Researcher: The target is a bacterial polymerase beta nucleotidyltransferase domain-containing protein, possibly just one domain of it: MNDLAARTGLPAAAVQAIQQVLAACPAVKQALLYGSRAKGNYKRGSDIDLTLKGDALTYRDLLRLMDELDDLLLPYMIDLSLYAQIDNPALREHIDRVGVVFYQR

The starting design is an 85-residue minibinder: NKEEEKLEKIKLIRRLLFKAAKKDPEEREEYYEKAFDILEELVESGEISKEDINILLDALDVIVDDRPEFKKFKEEFEEVAKLVQ

In silico complex, binder last:
């Protein structure tokens, strides 16, 4: 059972496909979903906003993961970032307040 | 290789459709026209499968659900899909 799919309005298969890509990268320790799907005010076509935590994550990892997620050809736009690289205080506060654990190693 | 080139074109069509969905009416046509041109190229070359087009139609279904004005674009993709086995 994937409570995350019900909470976010995403098909369980889409959630699982994304989680499998993240799991294949050992440096990813956690992925947090934020934005409308985390808040519950999403539309069917809302973006999937994800930020990654992990001390070993590199920008090369981010670029590779973005490409691998894009290869899934899901009918959603996925916005991917490294949490440690976010320097916007309002965005960090939003993520800290509303972030939902999408993947945990 | 040829499969990798096809995948990149499908990804580009998909990205163009998402961009068109976020644009005002005056700007969206450029993105849609580019997406449709690439689709026609893939169909004419025989590179695209029915499964590939269904991926693009799934994206259009999501867009149309939020933005019904995109229904005509989906219908155009569906007409091209009839040419593919």
């Amino acid at each position: 059972m994937n409570d995350l799919a019900a909470r976010t309005g995403l098909p369980a298969a889409a959630v699982q496909a994304i989680q499998q890509v993240l799991a294949a990268c050992p440096a990813v320790k956690q992925a947090l979903l934020y934005g409308s799907r985390a808040k519950g005010n999403y539309k069917r076509g809302s973006d999937i906003d994800l930020t990654l935590k992990g001390d070993a994550l590199t920008y090369r990892d981010l670029l590779r993961l973005m490409d691998e997620l894009d290869d899934l050809l899901l009918p959603y736009m996925i916005d991917l970032s490294l949490y440690a690289q976010i320097d916007n205080p309002a965005l960090r506060e939003h993520i800290d307040r509303v972030g939902v654990v999408f993947y945990q190693r | 290789n040829k499969e990798e080139e096809k995948l990149e074109k499908i990804k580009l069509i998909r990205r163009l459709l998402f961009k068109a969905a976020k644009k005002d009416p005056e700007e969206r046509e450029e993105y849609y026209e580019k997406a449709f041109d690439i689709l026609e190229e893939l169909v004419e070359s025989g590179e695209i499968s029915k499964e590939d087009i269904n991926i693009l139609l799934d994206a259009l279904d999501v867009i149309v659900d939020d933005r019904p004005e995109f229904k005509k674009f989906k219908e155009e993709f569906e007409e091209v899909a009839k040419l593919v086995q």

Where do they meet?

Modeller: The binder's first and third helices face the target. The first reaches the target's acidic helical residues D67, D70 and D71, the loop from L73 to M77, and D47. The third meets L73 and P75, along with R44 and G45 in another target loop. All structures and outcomes here come from computational prediction, and none is a laboratory measurement.

Researcher: The first trial is R14M. The binder's R14, in helix 1, forms a salt bridge with target D70, lies against L73 and hydrogen-bonds to the backbone of L74 and Y76. What happens?

Modeller: It is predicted to bind worse, so the starting design stays. The variant has no reliable placement on the target. Methionine keeps a long side chain but lacks arginine's charge and hydrogen-bond donors, which probably anchor the helix here.

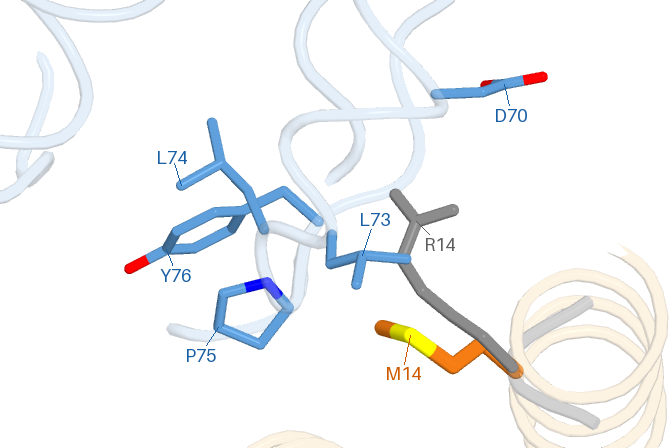
R14M beside target D70 and L73 to Y76, with the old side chain gray, the new one orange and target residues blue. Each close-up shows one of several predicted models, with close polar atoms joined by dashes; only those that persist from model to model count as bonds in the text.

Researcher: What about I10L with F18L, both in helix 1? I10 only grazes target L73, while F18 rests on P75, Y76 and M77.

Modeller: Predicted affinity increases greatly, making this the best design so far, and both mutations carry forward. L10 now sits against L73, L18 keeps the phenylalanine's partners, and the binder's L7 gains contact with target D71. The leucines may fit this nonpolar loop more closely, though this trial cannot divide the credit.

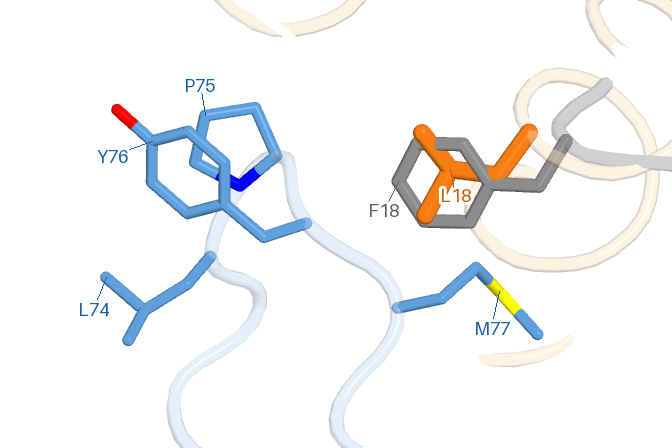
F18L with target L74, P75, Y76 and M77.

Researcher: Next come R14Y and A59S. R14 still holds target D70 and the loop backbone, and A59, in helix 3, touches P75.

Modeller: The pair is predicted to be strongly deleterious, and the binding arrangement becomes uncertain. Tyrosine, like methionine, cannot form the salt bridge, and serine brings a hydroxyl to a nonpolar contact. Either could contribute.

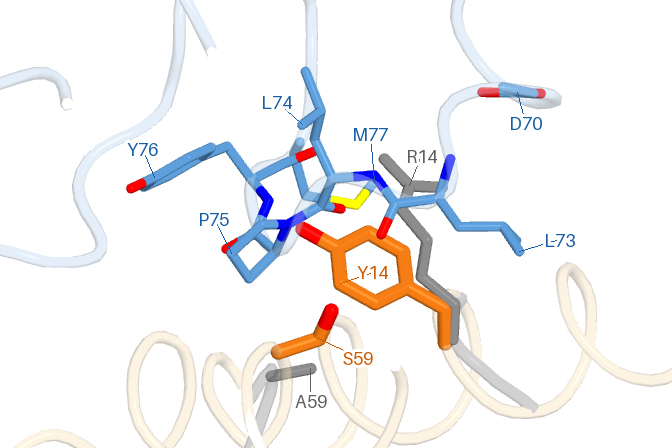
R14Y and A59S overlaid on the earlier design's pose, near target D70 and L73 to M77.

Researcher: How do I55W and V62M fare? In helix 3, I55 contacts target L73, and V62 contacts R44 and P75.

Modeller: Predicted affinity is much lower, with no dependable picture of the complex. Both side chains grow, so crowding is plausible, but I cannot assign it to either one.

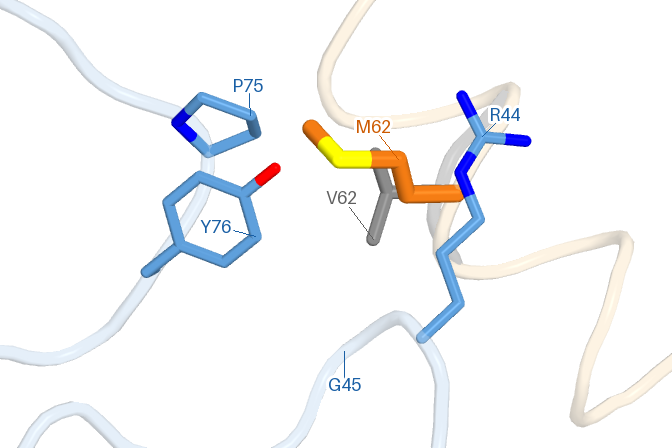
V62M overlaid on the earlier design's pose, near target R44, G45, P75 and Y76.

Researcher: And V62S alone, at that same contact with target R44 and P75?

Modeller: It is expected to hurt badly. Again the binder finds no convincing position. Serine is smaller and polar, which suggests that valine's nonpolar bulk is needed between these target loops.

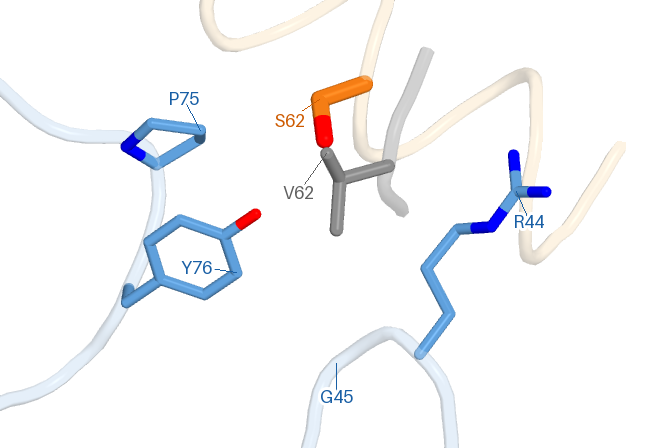
V62S with target R44, G45, P75 and Y76.

Researcher: Take L18F with D65N. L18 lies on target P75, Y76 and M77, and D65, in helix 3, lies against R44.

Modeller: This variant is predicted to bind far worse. Both new residues keep those partners, but the binder's L7 loses target D71. The restored ring may shift helix 1, while asparagine removes a negative charge beside an arginine.

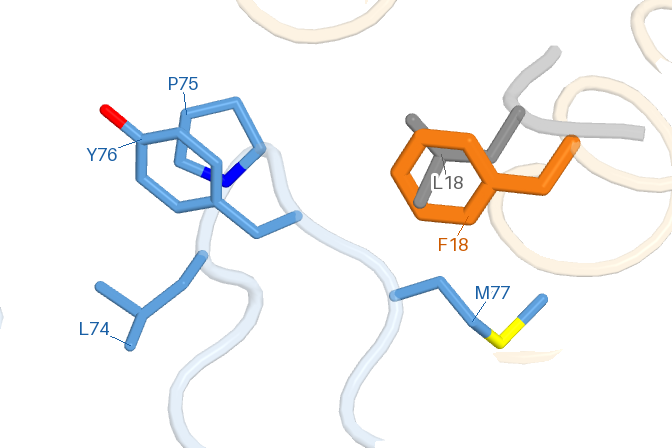
L18F with target L74, P75, Y76 and M77.

Researcher: Suppose L18F, on the same target loop, comes with K22Y instead. K22, further along helix 1, forms a salt bridge with target D47.

Modeller: Predicted affinity decreases. F18 keeps its partners, and Y22 touches target G45 while the binder's K23 takes over the bridge to D47. Binder R15 and D66 also gain contact with target M77 and R44, respectively. However, L7 loses target D71, and L10 and R14 both lose L73. The gains apparently do not repay the looser packing earlier in helix 1.

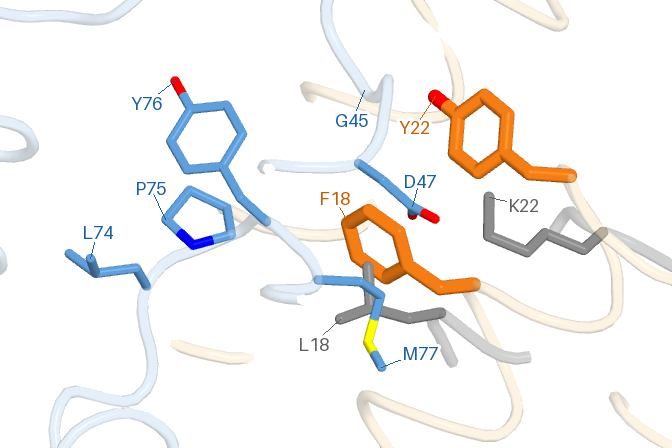
L18F and K22Y with target G45, D47 and L74 to M77.

Researcher: What of L18R with D61Q? L18 covers target P75 to M77, and D61, in helix 3, only brushes R44.

Modeller: Together they are predicted to be highly deleterious, and new contacts cannot be read with confidence. A charged arginine probably suits that nonpolar patch poorly, though losing the acid near R44 may also matter.

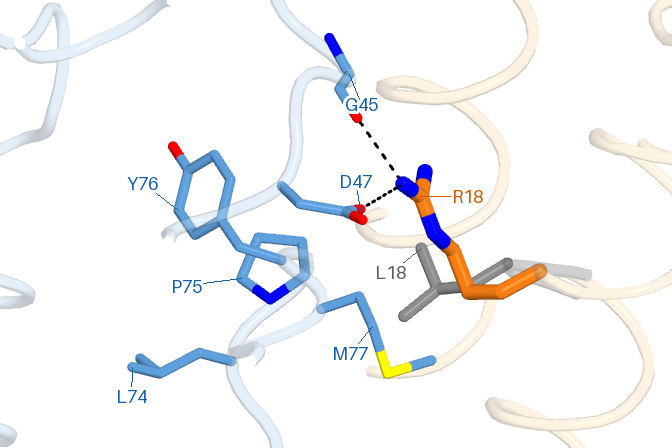
L18R with target G45, D47 and L74 to M77.

Researcher: Now R15K and V62F. R15, in helix 1, forms a salt bridge with target D70, and V62 meets R44 and P75.

Modeller: Predicted affinity falls sharply, leaving no trustworthy binding geometry. Lysine preserves the charge, so the bulky phenylalanine is the likelier cause, but the two are not separated here.

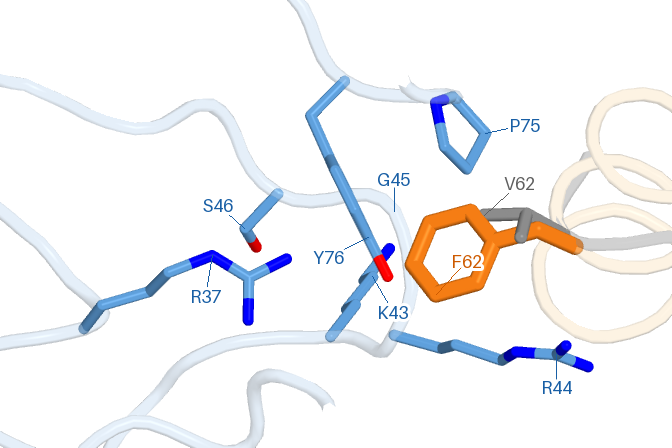
V62F overlaid on the earlier design's pose, near target R37, K43 to S46, P75 and Y76.

Researcher: What does R15I do by itself, replacing that partner of target D70?

Modeller: It is predicted to be roughly neutral and is not kept. I15 gives up the salt bridge and leans on target M77. Either the new contact compensates, or the bridge adds little while the binder's R14 also engages D70.

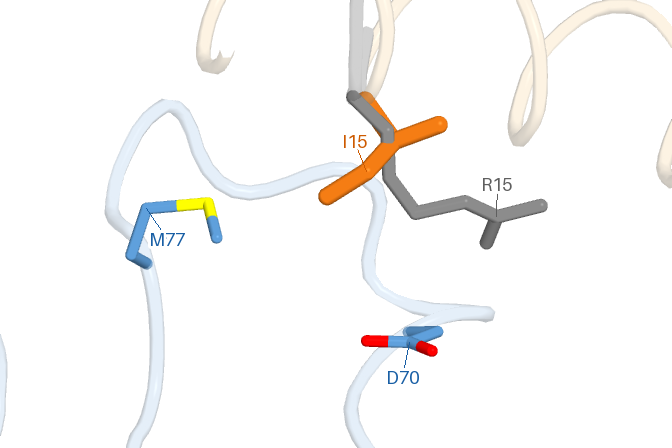
R15I with target D70 and M77.

Researcher: And D65N by itself, where the aspartate lies against target R44?

Modeller: It is predicted to bind worse. N65 still touches R44, and the binder's R14 gains target L74, but L7 loses D71. Similar shape without the charge seems insufficient beside this arginine. The predicted loss was larger with L18F included, which suggests leucine is preferable at 18.

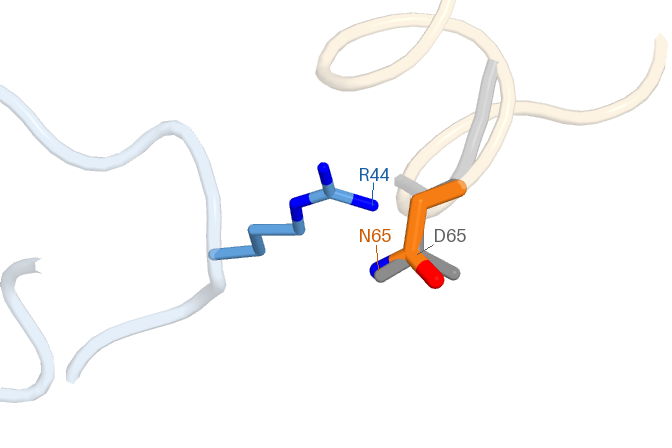
D65N with target R44.

Researcher: Next is D58Y, in helix 3. The aspartate makes only glancing contact with target P75.

Modeller: Predicted affinity is much higher, so D58Y joins the best design so far. Y58 settles against P75, and the binder's D61 gains a salt bridge with target R44. Aromatic rings often stack well on proline, so tyrosine probably uses a surface that the short, charged aspartate could not.

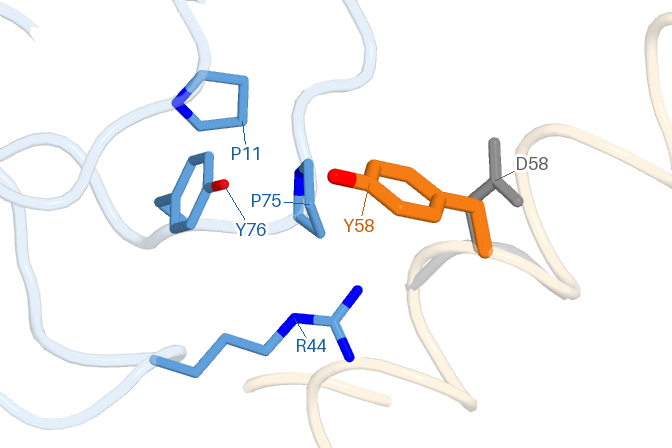
D58Y with target P11, R44, P75 and Y76.

Researcher: Then D61M with V62W? D61 now bridges to target R44, and V62 touches both R44 and P75.

Modeller: They are expected to hurt severely, and the binder's placement becomes doubtful. Methionine cannot keep the salt bridge, and tryptophan may be too large for the valine's space. Their shares of the loss are unknown.

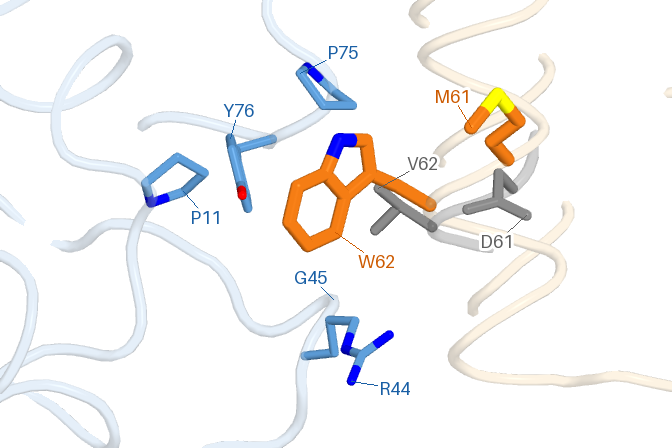
D61M and V62W with target P11, R44, G45, P75 and Y76.

Researcher: Consider L7I and D61E. L7, early in helix 1, contacts target D71 and L73, while D61 pairs with R44.

Modeller: The variant is predicted to bind much worse. E61 keeps the salt bridge, but I7 makes no lasting contact. The binder's L18 loses target P75 and D65 loses its packing against R44, although V62 gains Y76 and E8 moves away from the like-charged D67. Isoleucine's earlier branching or glutamate's extra length may shift the whole interface.

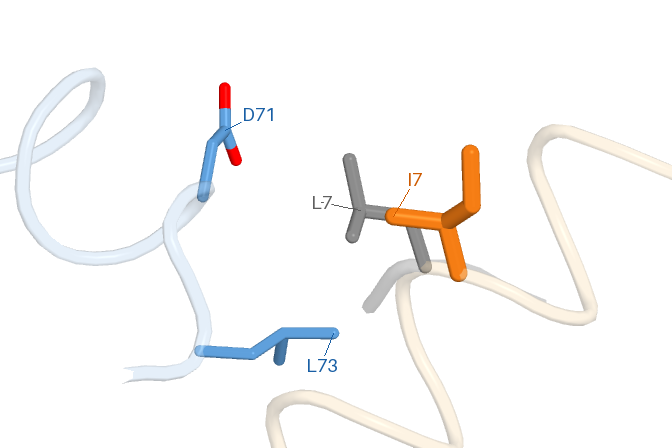
L7I with target D71 and L73.

Researcher: What about the binder's E44N? E44 is in helix 2 and has no persistent contact with the target.

Modeller: Predicted affinity is essentially unchanged, and the mutation is not kept. N44 also stays clear of the target, which probably explains the indifference.

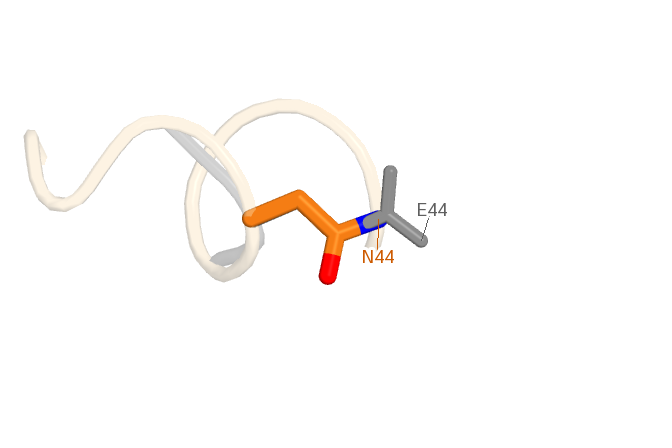
E44N, with no target residue near enough to draw.

Researcher: How about A59I with E69D? A59 touches target P75, while E69, in helix 4, has no regular target partner.

Modeller: The pair is predicted to be beneficial, and both enter the best design so far. I59 still meets P75, and D69 remains off the interface. The larger nonpolar side chain may cover the proline better, but neither mutation appears alone, so the credit is uncertain.

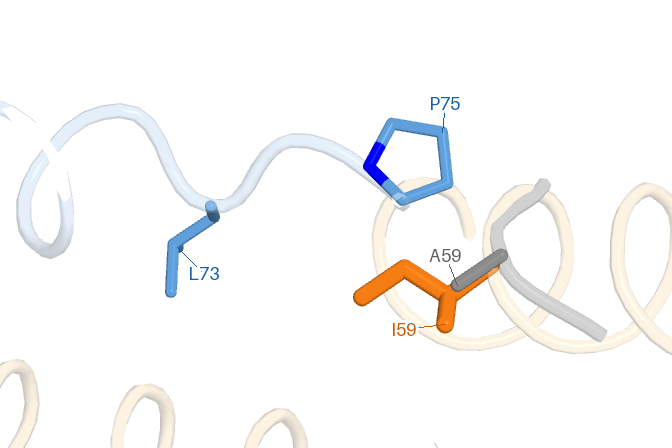
A59I with target L73 and P75.

Researcher: Next, L7R and V62L. L7 rests on target D71 and L73, and V62 on R44 and P75.

Modeller: Predicted affinity decreases steeply. R7 retains L73 and forms a salt bridge and a backbone hydrogen bond with D71, while the binder's E8 leaves that acid's vicinity. L62 keeps the valine's partners. Yet binder D61 loses its bridge to target R44, and D66 loses its hydrogen bond to the G45 backbone. Leucine may push that loop away, though R7 could also reposition the binder.

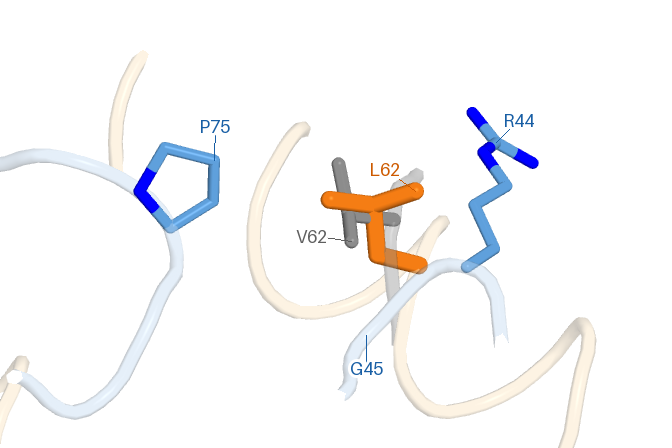
V62L with target R44, G45 and P75.

Researcher: And L7M with L10T? Both leucines touch target L73, and L7 also touches D71.

Modeller: Predicted affinity is lower, so neither is kept. Both replacements retain their partners, and the binder's E8 no longer sits near target D71, so the contacts do not explain the loss. Flexible methionine or small, polar threonine may simply fit L73 less well.

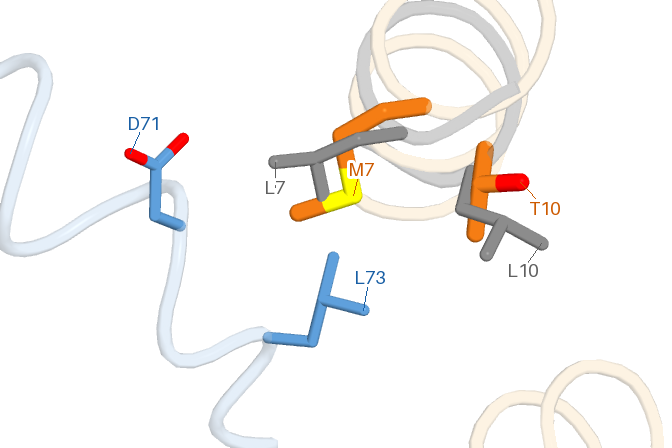
L7M and L10T with target D71 and L73.

Researcher: Which design is best overall?

Modeller: The one carrying I10L, F18L, D58Y, A59I and E69D. It has a confidently modelled interface and is predicted to bind far better than the start: NKEEEKLEKLKLIRRLLLKAAKKDPEEREEYYEKAFDILEELVESGEISKEDINILLYILDVIVDDRPDFKKFKEEFEEVAKLVQ

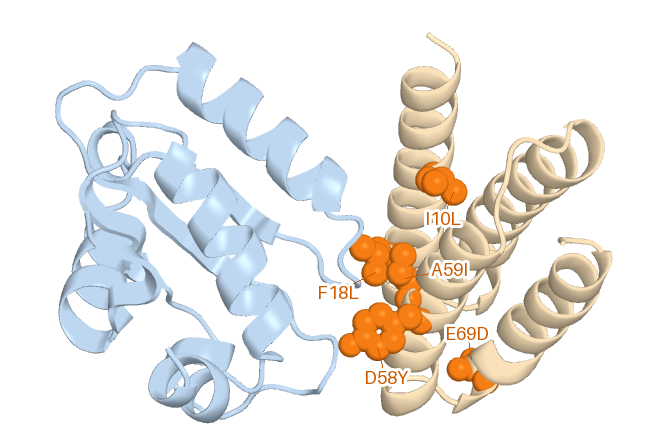
The whole final complex, with the target pale blue, the binder pale orange and side chains that differ from the start as orange spheres.

Researcher: So what does this target want from a binder?

Modeller: The predictions favor nonpolar cover for the target loop from L73 to M77. Binder leucines at 7 and 10, together with I55, meet L73. Leucine at 18 spans P75 to M77, while tyrosine at 58 and isoleucine at 59 lie on P75. Of these, Y58 has the clearest individual support. Valine is favored at 62: serine fares poorly alone, and every larger replacement does too, though always alongside another mutation.

Around that patch, the predictions favor complementary charges. R14 engages both target D70 and the loop backbone, K11 pairs with D67 and D71, and K22 pairs with D47. The binder's D61 and D65 face target R44, and D66 hydrogen-bonds to the G45 backbone. Binder positions 15 and 44 tolerate isoleucine and asparagine, respectively.

They argue against replacing R14, neutralizing D65, changing the size of V62, or putting phenylalanine or a charge at 18. A new salt bridge is also no guarantee of higher predicted affinity when contacts elsewhere are lost.